Substitutions in a nanobody designed against a histidine phosphatase family protein

The starting design was a 117-residue nanobody (VHH) modelled against helices and loops of a histidine phosphatase family protein from Bacillota. All structures and binding effects described here were computed, not measured. Residues are numbered sequentially along each chain, without an antibody numbering scheme.

Target sequence: MKIYLIRHGETDWNRQGRFQGREDIALNENGLLQAKRCAAALSNDRFEAVITSPLVRARRTGEIIAEHLGINKLIVEEGITERDFSKVSGLTPFEREAFYASGEKDDKEPWEKLCDRMLESMYKYAKQFSKEDIIMVSHGASINSVLSVISSGKTGTGKIILKNTCINIIHFEHGKFRLGEYNLTSEEYIALKQGMNIG

Starting design: QLQLVESGGGLVQAGGSLRLSCTASGSAQLMGWFRQGPGKEREFVASINRDSSYIYYVDSVKGRFTISRDNAKNTLYLQMNSLKSEDTAVYYCAAVNADETLDTFHWGKGTRVTVSS

Predicted complex (target, then binder):
């Protein structure tokens, strides 16, 4: 079975470069359009469920996808919530640089804890839906932590910037995750599927 | 590699004006200006996002400096009016692409602004 791990659509804080963390920022107009394009790109595939983070940007992205694909199982999963950025939540990159230059210590969620809860949630649903593909909608830091672990550091955290509504295909085989194609735009996913179906 | 080249620095009398430019080799999510005065640490001056919908200034330059960008030319501007001696510094162009896992900063080599009394 496969997990399609998808980053939520754009928010105004994404446009400002602000860390969002646990702040409940809604999709902007472009983010809604991105979610609809992502849903359309997935329309020729079958999925048993859509699992989302409880944060509105991820939940709304997942709702748009589920509605478009006619998927009735929509599950909210706390374990795939974004990394808690604590004191640096809401800061732009320039403000974060000033924060760290001051020598002030942040208390953001430890990276290992983020990895552990993301993978635990993924294992749970991969086992529950062992014969079916599923969609999981989450966030930039949370998805990148997964990419880092399952690729043994080849990609992910500190190495790639994930696009809004990017698709990351994760295979679950013999009790283990394997990274497939990742950080795909809706257009790149369509092209990938068309290339696979030519013949 | 995003490359940034500043221009427009020089010697100017207090109360005068100067326009800085920064040409980038590609596009960036956020661009901004920093400055480093004699014996001081580098400080933030102004920033602007890709579509110019979010613009920020340090308080000491509000109402005197205007940041803008021309995305067709990949060029960032800083219009500096009513210059004061304390504005004397090397001005650095900065660009960043960022998300919750990676801030990729690029810096220019700087352009010197000297404000004489």
């Amino acid at each position: 079975m496969k997990i399609y791990l998808i980053r939520h659509g754009e928010t105004d804080w994404n446009r400002q470069g602000r860390f969002q963390g646990r702040e409940d920022i809604a999709l902007n107009e472009n983010g809604l359009l991105q979610a609809k394009r992502c849903a359309a790109a997935l329309s020729n595939d079958r999925f048993e469920a859509v699992i989302t983070s409880p944060l509105v940007r991820a939940r709304r992205t997942g709702e748009i996808i589920a509605e478009h694909l006619g998927i009735n199982k929509l599950i909210v999963e706390e374990g795939i919530t974004e990394r808690d950025f604590s004191k640096v939540s809401g800061l732009t990159p320039f403000e974060r640089e000033a924060f760290y230059a001051s020598g002030e210590k942040d208390d953001k969620e430890p990276w290992e804890k983020l990895c552990d809860r993301m993978l635990e949630s993924m294992y749970k649903y991969a086992k529950q839906f062992s014969k079916e593909d599923i969609i999981m909608v989450s966030h930039g830091a949370s998805i990148n932590s997964v990419l880092s672990v399952i690729s043994s550091g080849k990609t992910g955290t500190g190495k790639i910037i994930l696009k809004n509504t990017c698709i990351n295909i994760i295979h679950f085989e013999h009790g283990k995750f394997r990274l497939g194609e990742y950080n795909l735009t809706s257009e790149e996913y369509i092209a990938l599927k068309q290339g696979m179906n030519i013949g | 590699q995003l490359q940034l080249v500043e221009s427009g620095g020089g010697l100017v009398q207090a109360g005068g004006s100067l326009r800085l430019s920064c040409t980038a080799s590609g596009s960036a999510q956020l661009m901004g200006w920093f400055r480093q005065g004699p014996g001081k640490e580098r400080e933030f001056v102004a920033s602007i996002n890709r579509d110019s919908s979010y613009i920020y200034y340090v308080d000491s330059v509000k109402g005197r400096f205007t940041i803008s960008r021309d995305n067709a030319k990949n060029t960032l501007y800083l219009q500096m009016n009513s210059l004061k001696s304390e504005d004397t510094a090397v001005y650095y162009c900065a660009a960043v692409n960022a998300d919750e896992t990676l801030d990729t900063f690029h810096w220019g080599k700087g352009t010197r602004v000297t404000v004489s009394s």

Binder residues L30, F34, F44, S47, V96 and F105 gathered around a nonpolar patch formed by target P93 and F94. Binder D51, S53, Y54 and Y56 met the polar target residues R15 and Q16. The binder loop from D99 to D103 reached target F19, F85, N144 and I161, among others, with E100 and D103 forming salt bridges to target R7 and R96, respectively.

Mutant 1. Y54N with A94L likely disfavored complex formation by a large margin. Binder Y54 had rested against target Q16, and A94 had grazed target F94, but the mutant could not be placed reliably. Loss of the aromatic ring or crowding by leucine could have been responsible. The starting design was retained.

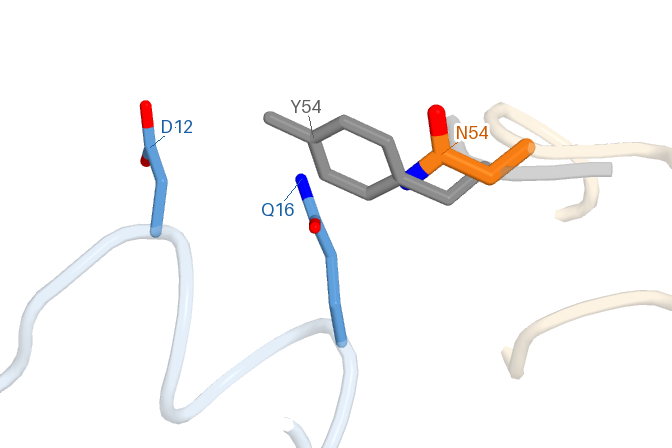
Y54N beside target D12 and Q16, with the old side chain in gray, the new one in orange and target residues in blue. Here and below, any dashes link polar atoms that lie close in one sampled model; the discussion ignores those that don't recur across predictions.

Mutant 2. With L30I, the binder was predicted to bind more avidly than the starting design. Leucine had contacted target Q16 and P93, whereas isoleucine lay against P93 and F94. Its β-branched shape may have fitted this nonpolar patch more snugly, although binder E100 lost contact with target A141. This mutant became the best design so far.

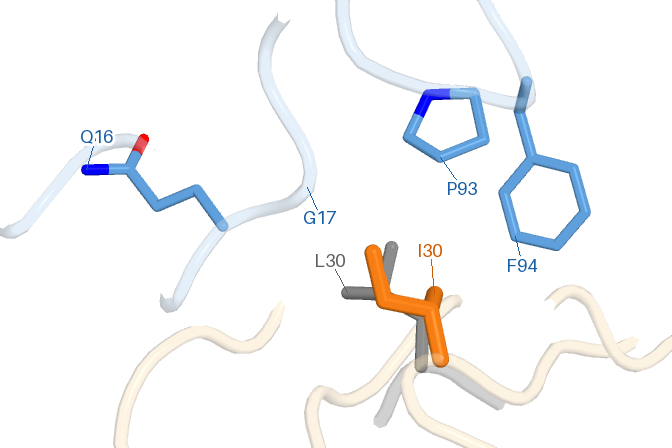
L30I with target Q16, G17, P93 and F94.

Mutant 3. D51S was flagged as probably looser in binding than the best design so far and was dropped. The aspartate's salt bridge with target R15 gave way to a hydrogen bond from serine, suggesting that a neutral hydroxyl could not fully replace the negative charge.

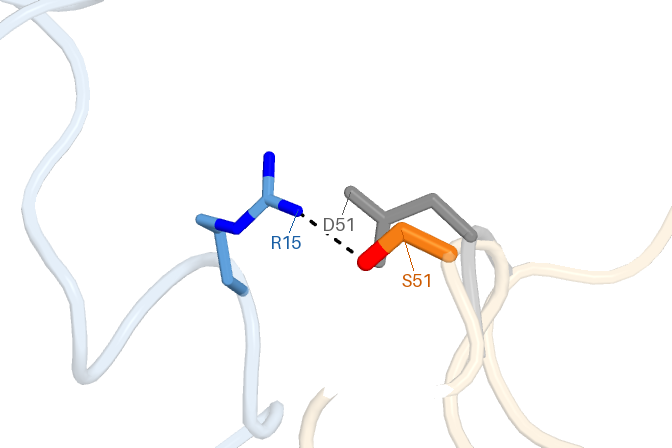
D51S beside target R15.

Mutant 4. Y54Q was predicted to disfavor complex formation strongly and was not kept. In the best design so far, the tyrosine lay along target R15 and Q16; with glutamine, no dependable binding orientation emerged. A flexible amide was presumably a poor substitute for the broad, flat ring.

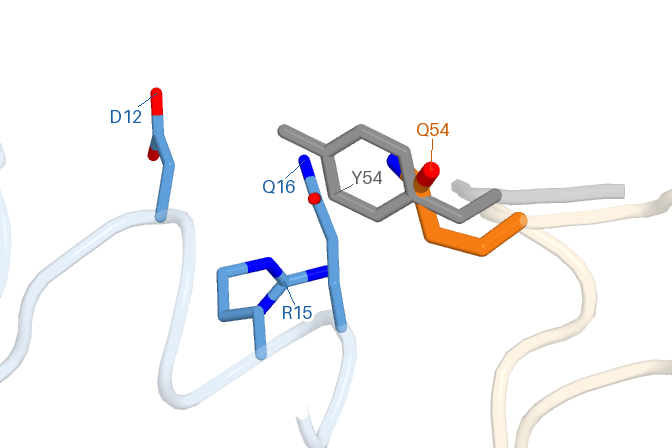
Y54Q with target D12, R15 and Q16.

Mutant 5. With R50E and F105L, the binder was expected to bind more avidly. Binder position 50 made no persistent target contact as either residue, while L105 kept the phenylalanine's contacts with target F94 and E97 but not P93. These contacts did not explain the gain, and neither substitution could be credited alone. Both joined L30I in the best design so far.

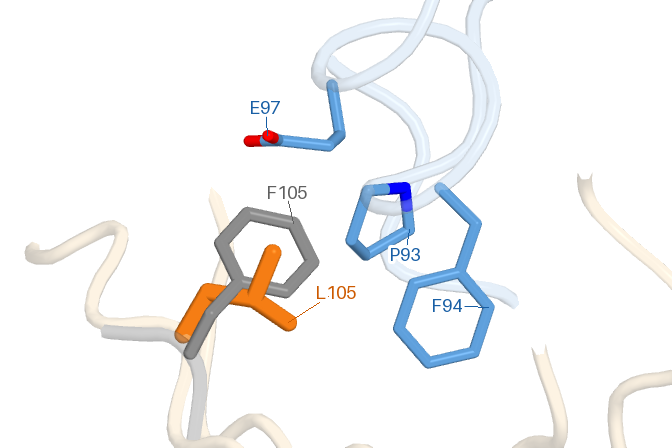
F105L with target P93, F94 and E97.

Mutant 6. Y54R was flagged as probably far looser than the best design so far and was discarded. Without the tyrosine against target R15 and Q16, the binder's placement became uncertain. Arginine might have been repelled by target R15, but neutral glutamine had also fared badly, making loss of the tyrosine the simpler explanation.

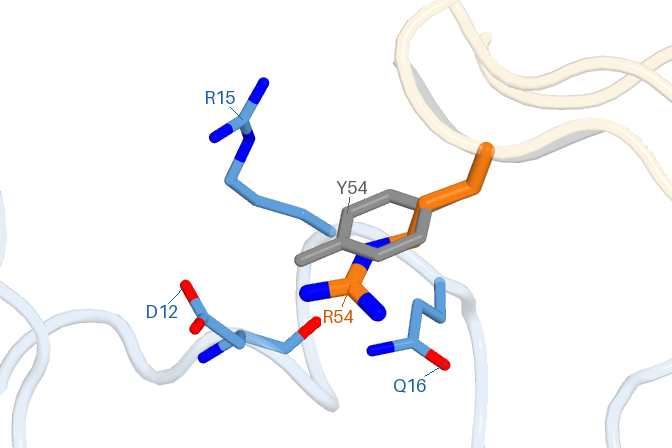
Y54R laid onto the earlier design's pose, with target D12, R15 and Q16.

Mutant 7. A98P with T101V likely left complex formation about unchanged. Proline settled against target G17 and P93, which alanine had only skimmed, and binder position 101 moved from target G140 to T157. Binder Y54 gained a hydrogen bond to target D12, and E100 one to the target A141 backbone, but E100 and D103 lost contact with target F85 and F19, respectively. Gains and losses may have cancelled, and the pair was not adopted.

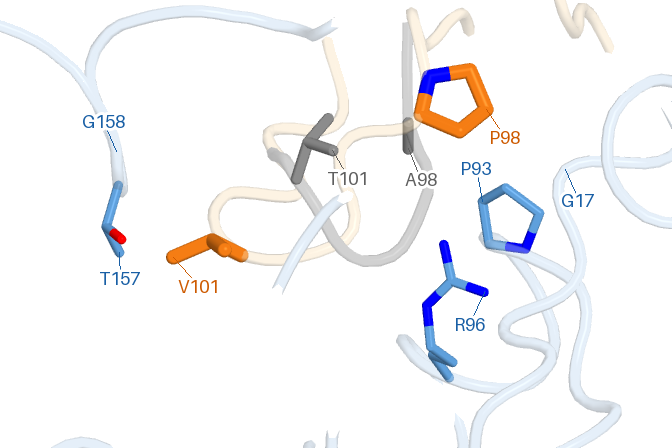
T101V and A98P with target G17, P93, R96, T157 and G158, the old binder laid onto the new pose.

Mutant 8. With N49L and D103S, the binder was predicted to bind far less avidly. Binder N49 had hydrogen-bonded to the target R15 backbone, while D103 had touched target F19 and paired with target R96. The mutant had no reliable modelled position, so the loss could not be traced to either site. Neither substitution was kept.

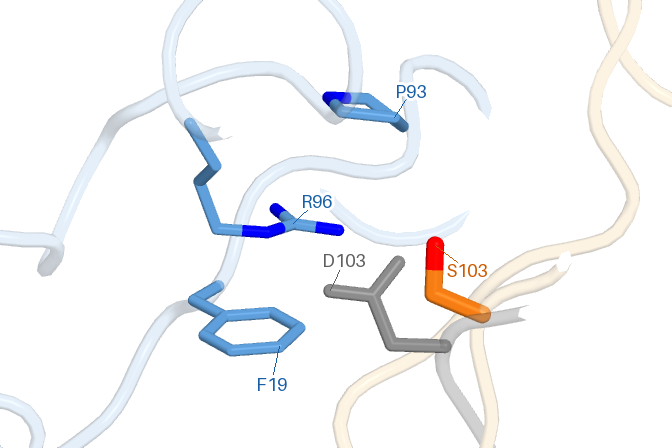
D103S with target F19, P93 and R96.

Mutant 9. N49E was flagged as probably much looser than the best design so far and was set aside. Glutamate formed a salt bridge with target R15 in place of the asparagine's hydrogen bond to that residue's backbone, and binder Y54 gained a hydrogen bond to target D12. The short amide's backbone contact appeared to matter more than either addition.

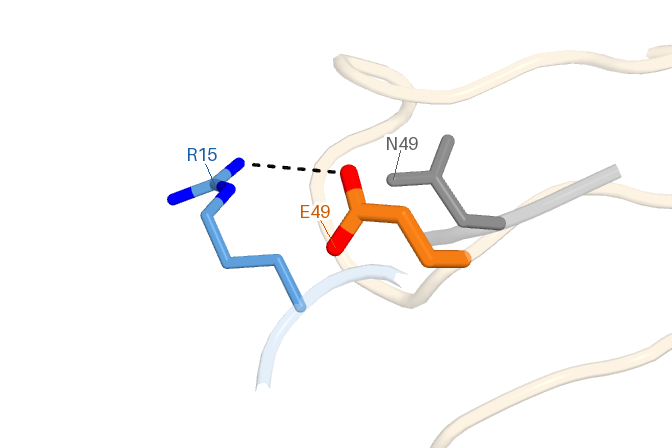
N49E beside target R15.

Mutant 10. G32Y likely disfavored complex formation severely and was rejected. The glycine had sat at the edge of contact with target F94, and the mutant could not be positioned with confidence. There may have been no room for an aromatic ring where there had been no side chain at all.

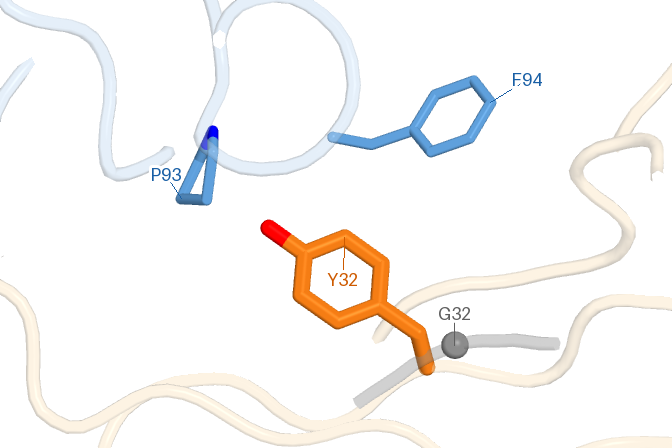
G32Y with target P93 and F94.

Mutant 11. With N49L alone, the binder was expected to bind much less avidly, and the substitution was not retained. Leucine leaned against target R15 and Q16, but its side chain could not hydrogen-bond to the R15 backbone. As with N49E, losing that bond was a plausible cause. N49L could thus have accounted for the decline in mutant 8, leaving the effect of D103S unknown.

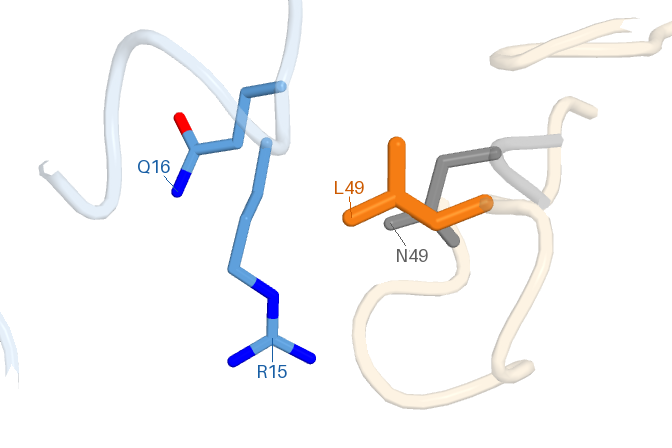
N49L with target R15 and Q16.

Mutant 12. E100Y with T101I was flagged as probably looser than the best design so far. Binder E100 had contacted target F19 and F85 and hydrogen-bonded to the target Q20 backbone, whereas tyrosine merely brushed target I161. Binder position 101 shifted from target G140 to T157. The lost contacts may have outweighed any relief of repulsion from target E82, though the substitutions were not separated. Both were dropped.

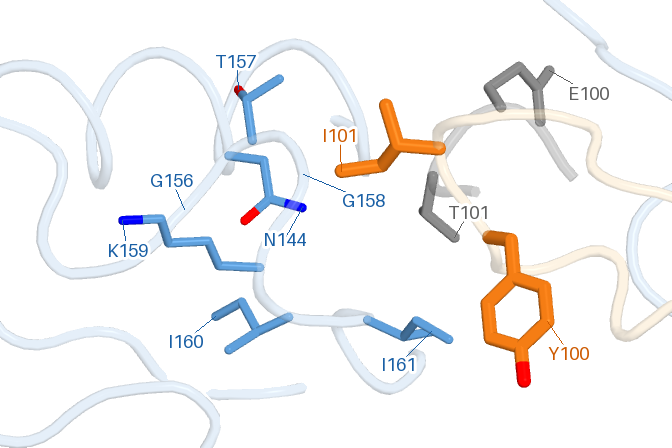
E100Y and T101I with target N144 and G156 to I161, the old binder laid onto the new pose.

Mutant 13. Y54Q with N97I was predicted to disfavor complex formation greatly and was not carried forward. Binder Y54 had lain against target R15 and Q16, and N97 had made only glancing contact with target I161. No trustworthy arrangement was found, as had happened with Y54Q alone, so little could be inferred about N97I.

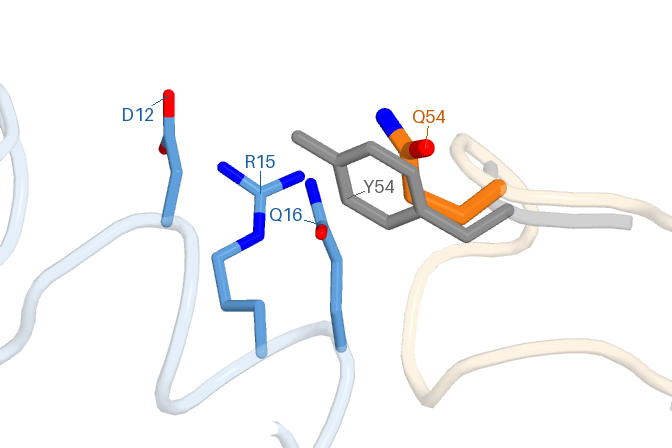
Y54Q near target D12, R15 and Q16.

Mutant 14. With Y54K and E100M, the binder was computed to bind far less avidly, and the pair was discarded. It removed both the ring beside target R15 and Q16 and the glutamate that met target F19, Q20 and F85, leaving the binding geometry unresolved. The result matched the other replacements of binder Y54, although E100M could have contributed.

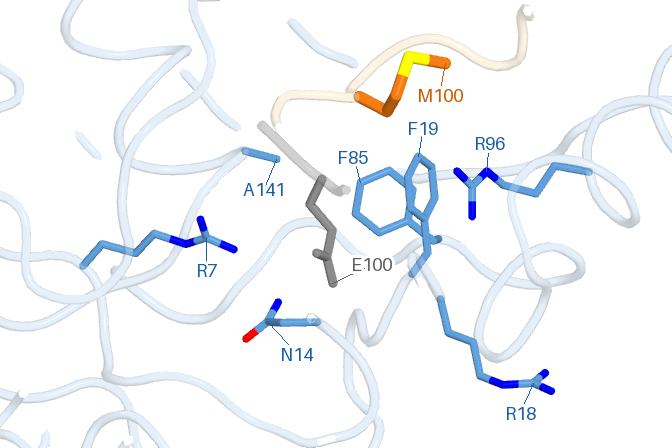
E100M laid onto the earlier design's pose, with target residues including R7, F19, F85 and A141.

Mutant 15. L105N was flagged as probably looser than the best design so far, so leucine stayed. It had nestled against target F94 and E97, while asparagine offered only a hydrogen bond to E97. That bond, formed in competition with water, may not have repaid the loss of nonpolar contact.

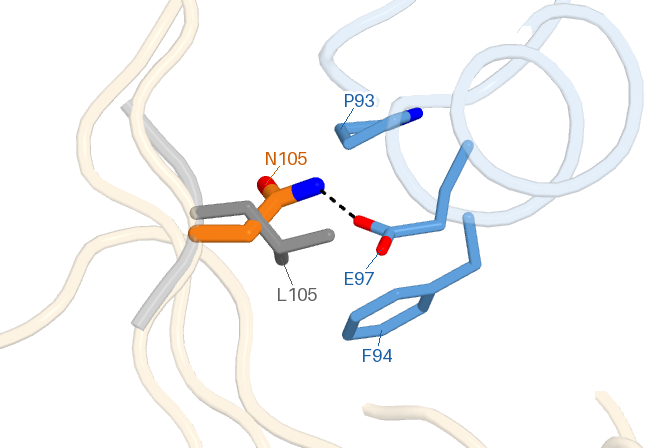
L105N with target P93, F94 and E97.

Mutant 16. D99V with L102I likely disfavored complex formation heavily and was rejected. In the best design so far, binder D99 formed a salt bridge with target R7; valine scarcely reached target I161. Binder position 102 moved from target G158 and I161 to P93 and R96, and binder E100 lost target F19 and F85. The loop appeared to have been displaced, though neither substitution could be singled out.

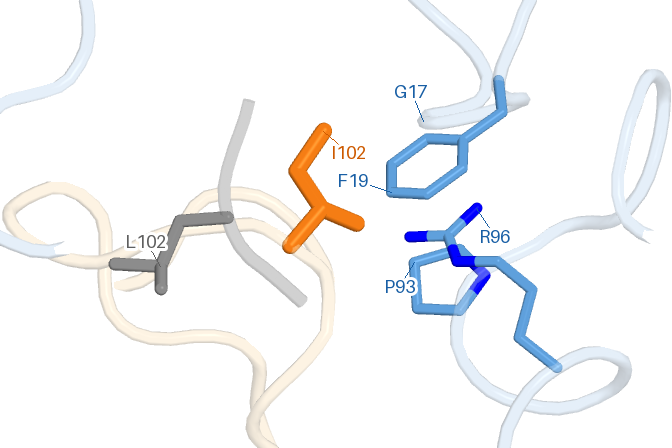
L102I with target G17, F19, P93 and R96, the old binder laid onto the new pose.

Mutant 17. With I30F, the binder was predicted to bind more avidly. In the preceding best design, isoleucine contacted only target F94, whereas phenylalanine spanned target R15, Q16, G17, P93 and F94. The larger ring probably helped by bridging the polar segment and the nonpolar patch. Binder L105 also gained contact with target P93, while binder A94 lost target F94. This mutant became the best design so far.

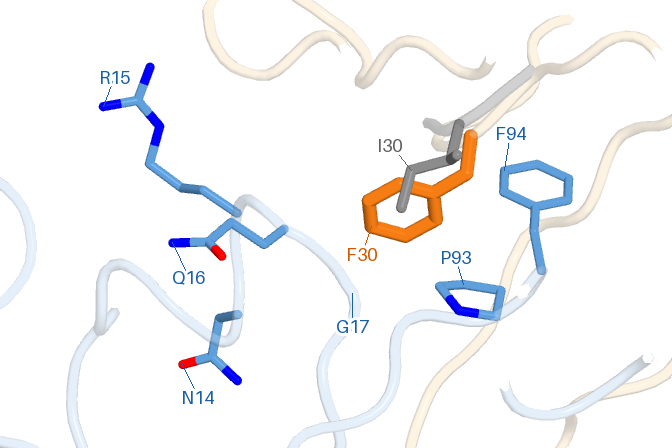
I30F with target N14 to G17, P93 and F94.

Mutant 18. F30L was flagged as probably looser than the best design so far, and phenylalanine was kept. Leucine, the original residue, still touched target P93 and F94 but fell short of target R15, Q16 and G17, supporting the idea that the ring's wider reach mattered.

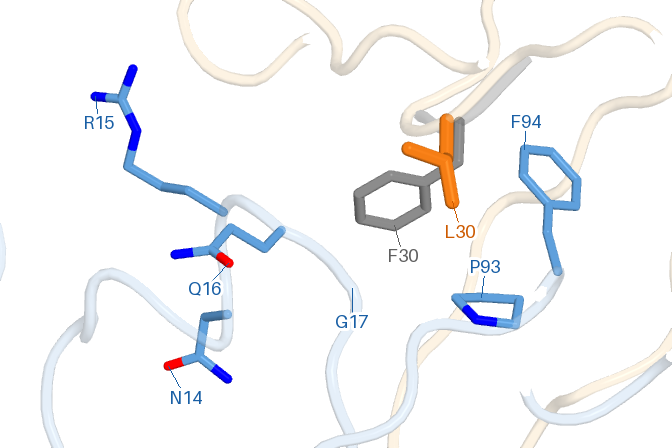
F30L with target N14 to G17, P93 and F94.

The best design overall was mutant 17, which differed from the start by L30F, R50E and F105L. It was predicted to be a far better binder than the starting design, and its interface was modelled with confidence.

Final design: QLQLVESGGGLVQAGGSLRLSCTASGSAQFMGWFRQGPGKEREFVASINEDSSYIYYVDSVKGRFTISRDNAKNTLYLQMNSLKSEDTAVYYCAAVNADETLDTLHWGKGTRVTVSS

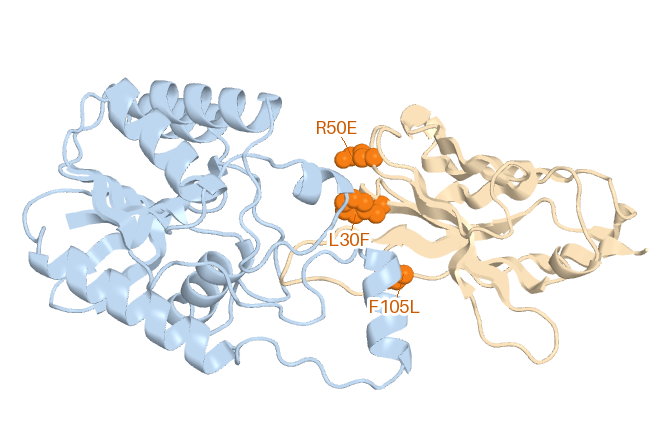
The whole final complex, with the target in pale blue, the binder in pale orange and the side chains changed by L30F, R50E and F105L as orange spheres.

Taken together, the predictions favored a largely nonpolar surface around target P93 and F94, supplied by binder F30, F34, F44, V96 and L105. Of the residues tried at position 30, phenylalanine did best, reaching across to target R15, Q16 and G17. At position 105, leucine was preferred to polar asparagine. Beside target R15 and Q16, the predictions favored a short amide at binder position 49 to bond with the backbone, a negative charge at 51 and the tyrosine ring at 54. They also favored retaining the acidic binder loop from D99 to D103, with carboxylates facing target R7 and R96 and L102 against target G158 and I161, although this loop was altered only in double mutants.

The changes to avoid, by these predictions, were replacing binder Y54 or N49, adding bulk at G32, neutralizing D51, making position 105 polar and, less certainly, stripping the loop of its acidic side chains.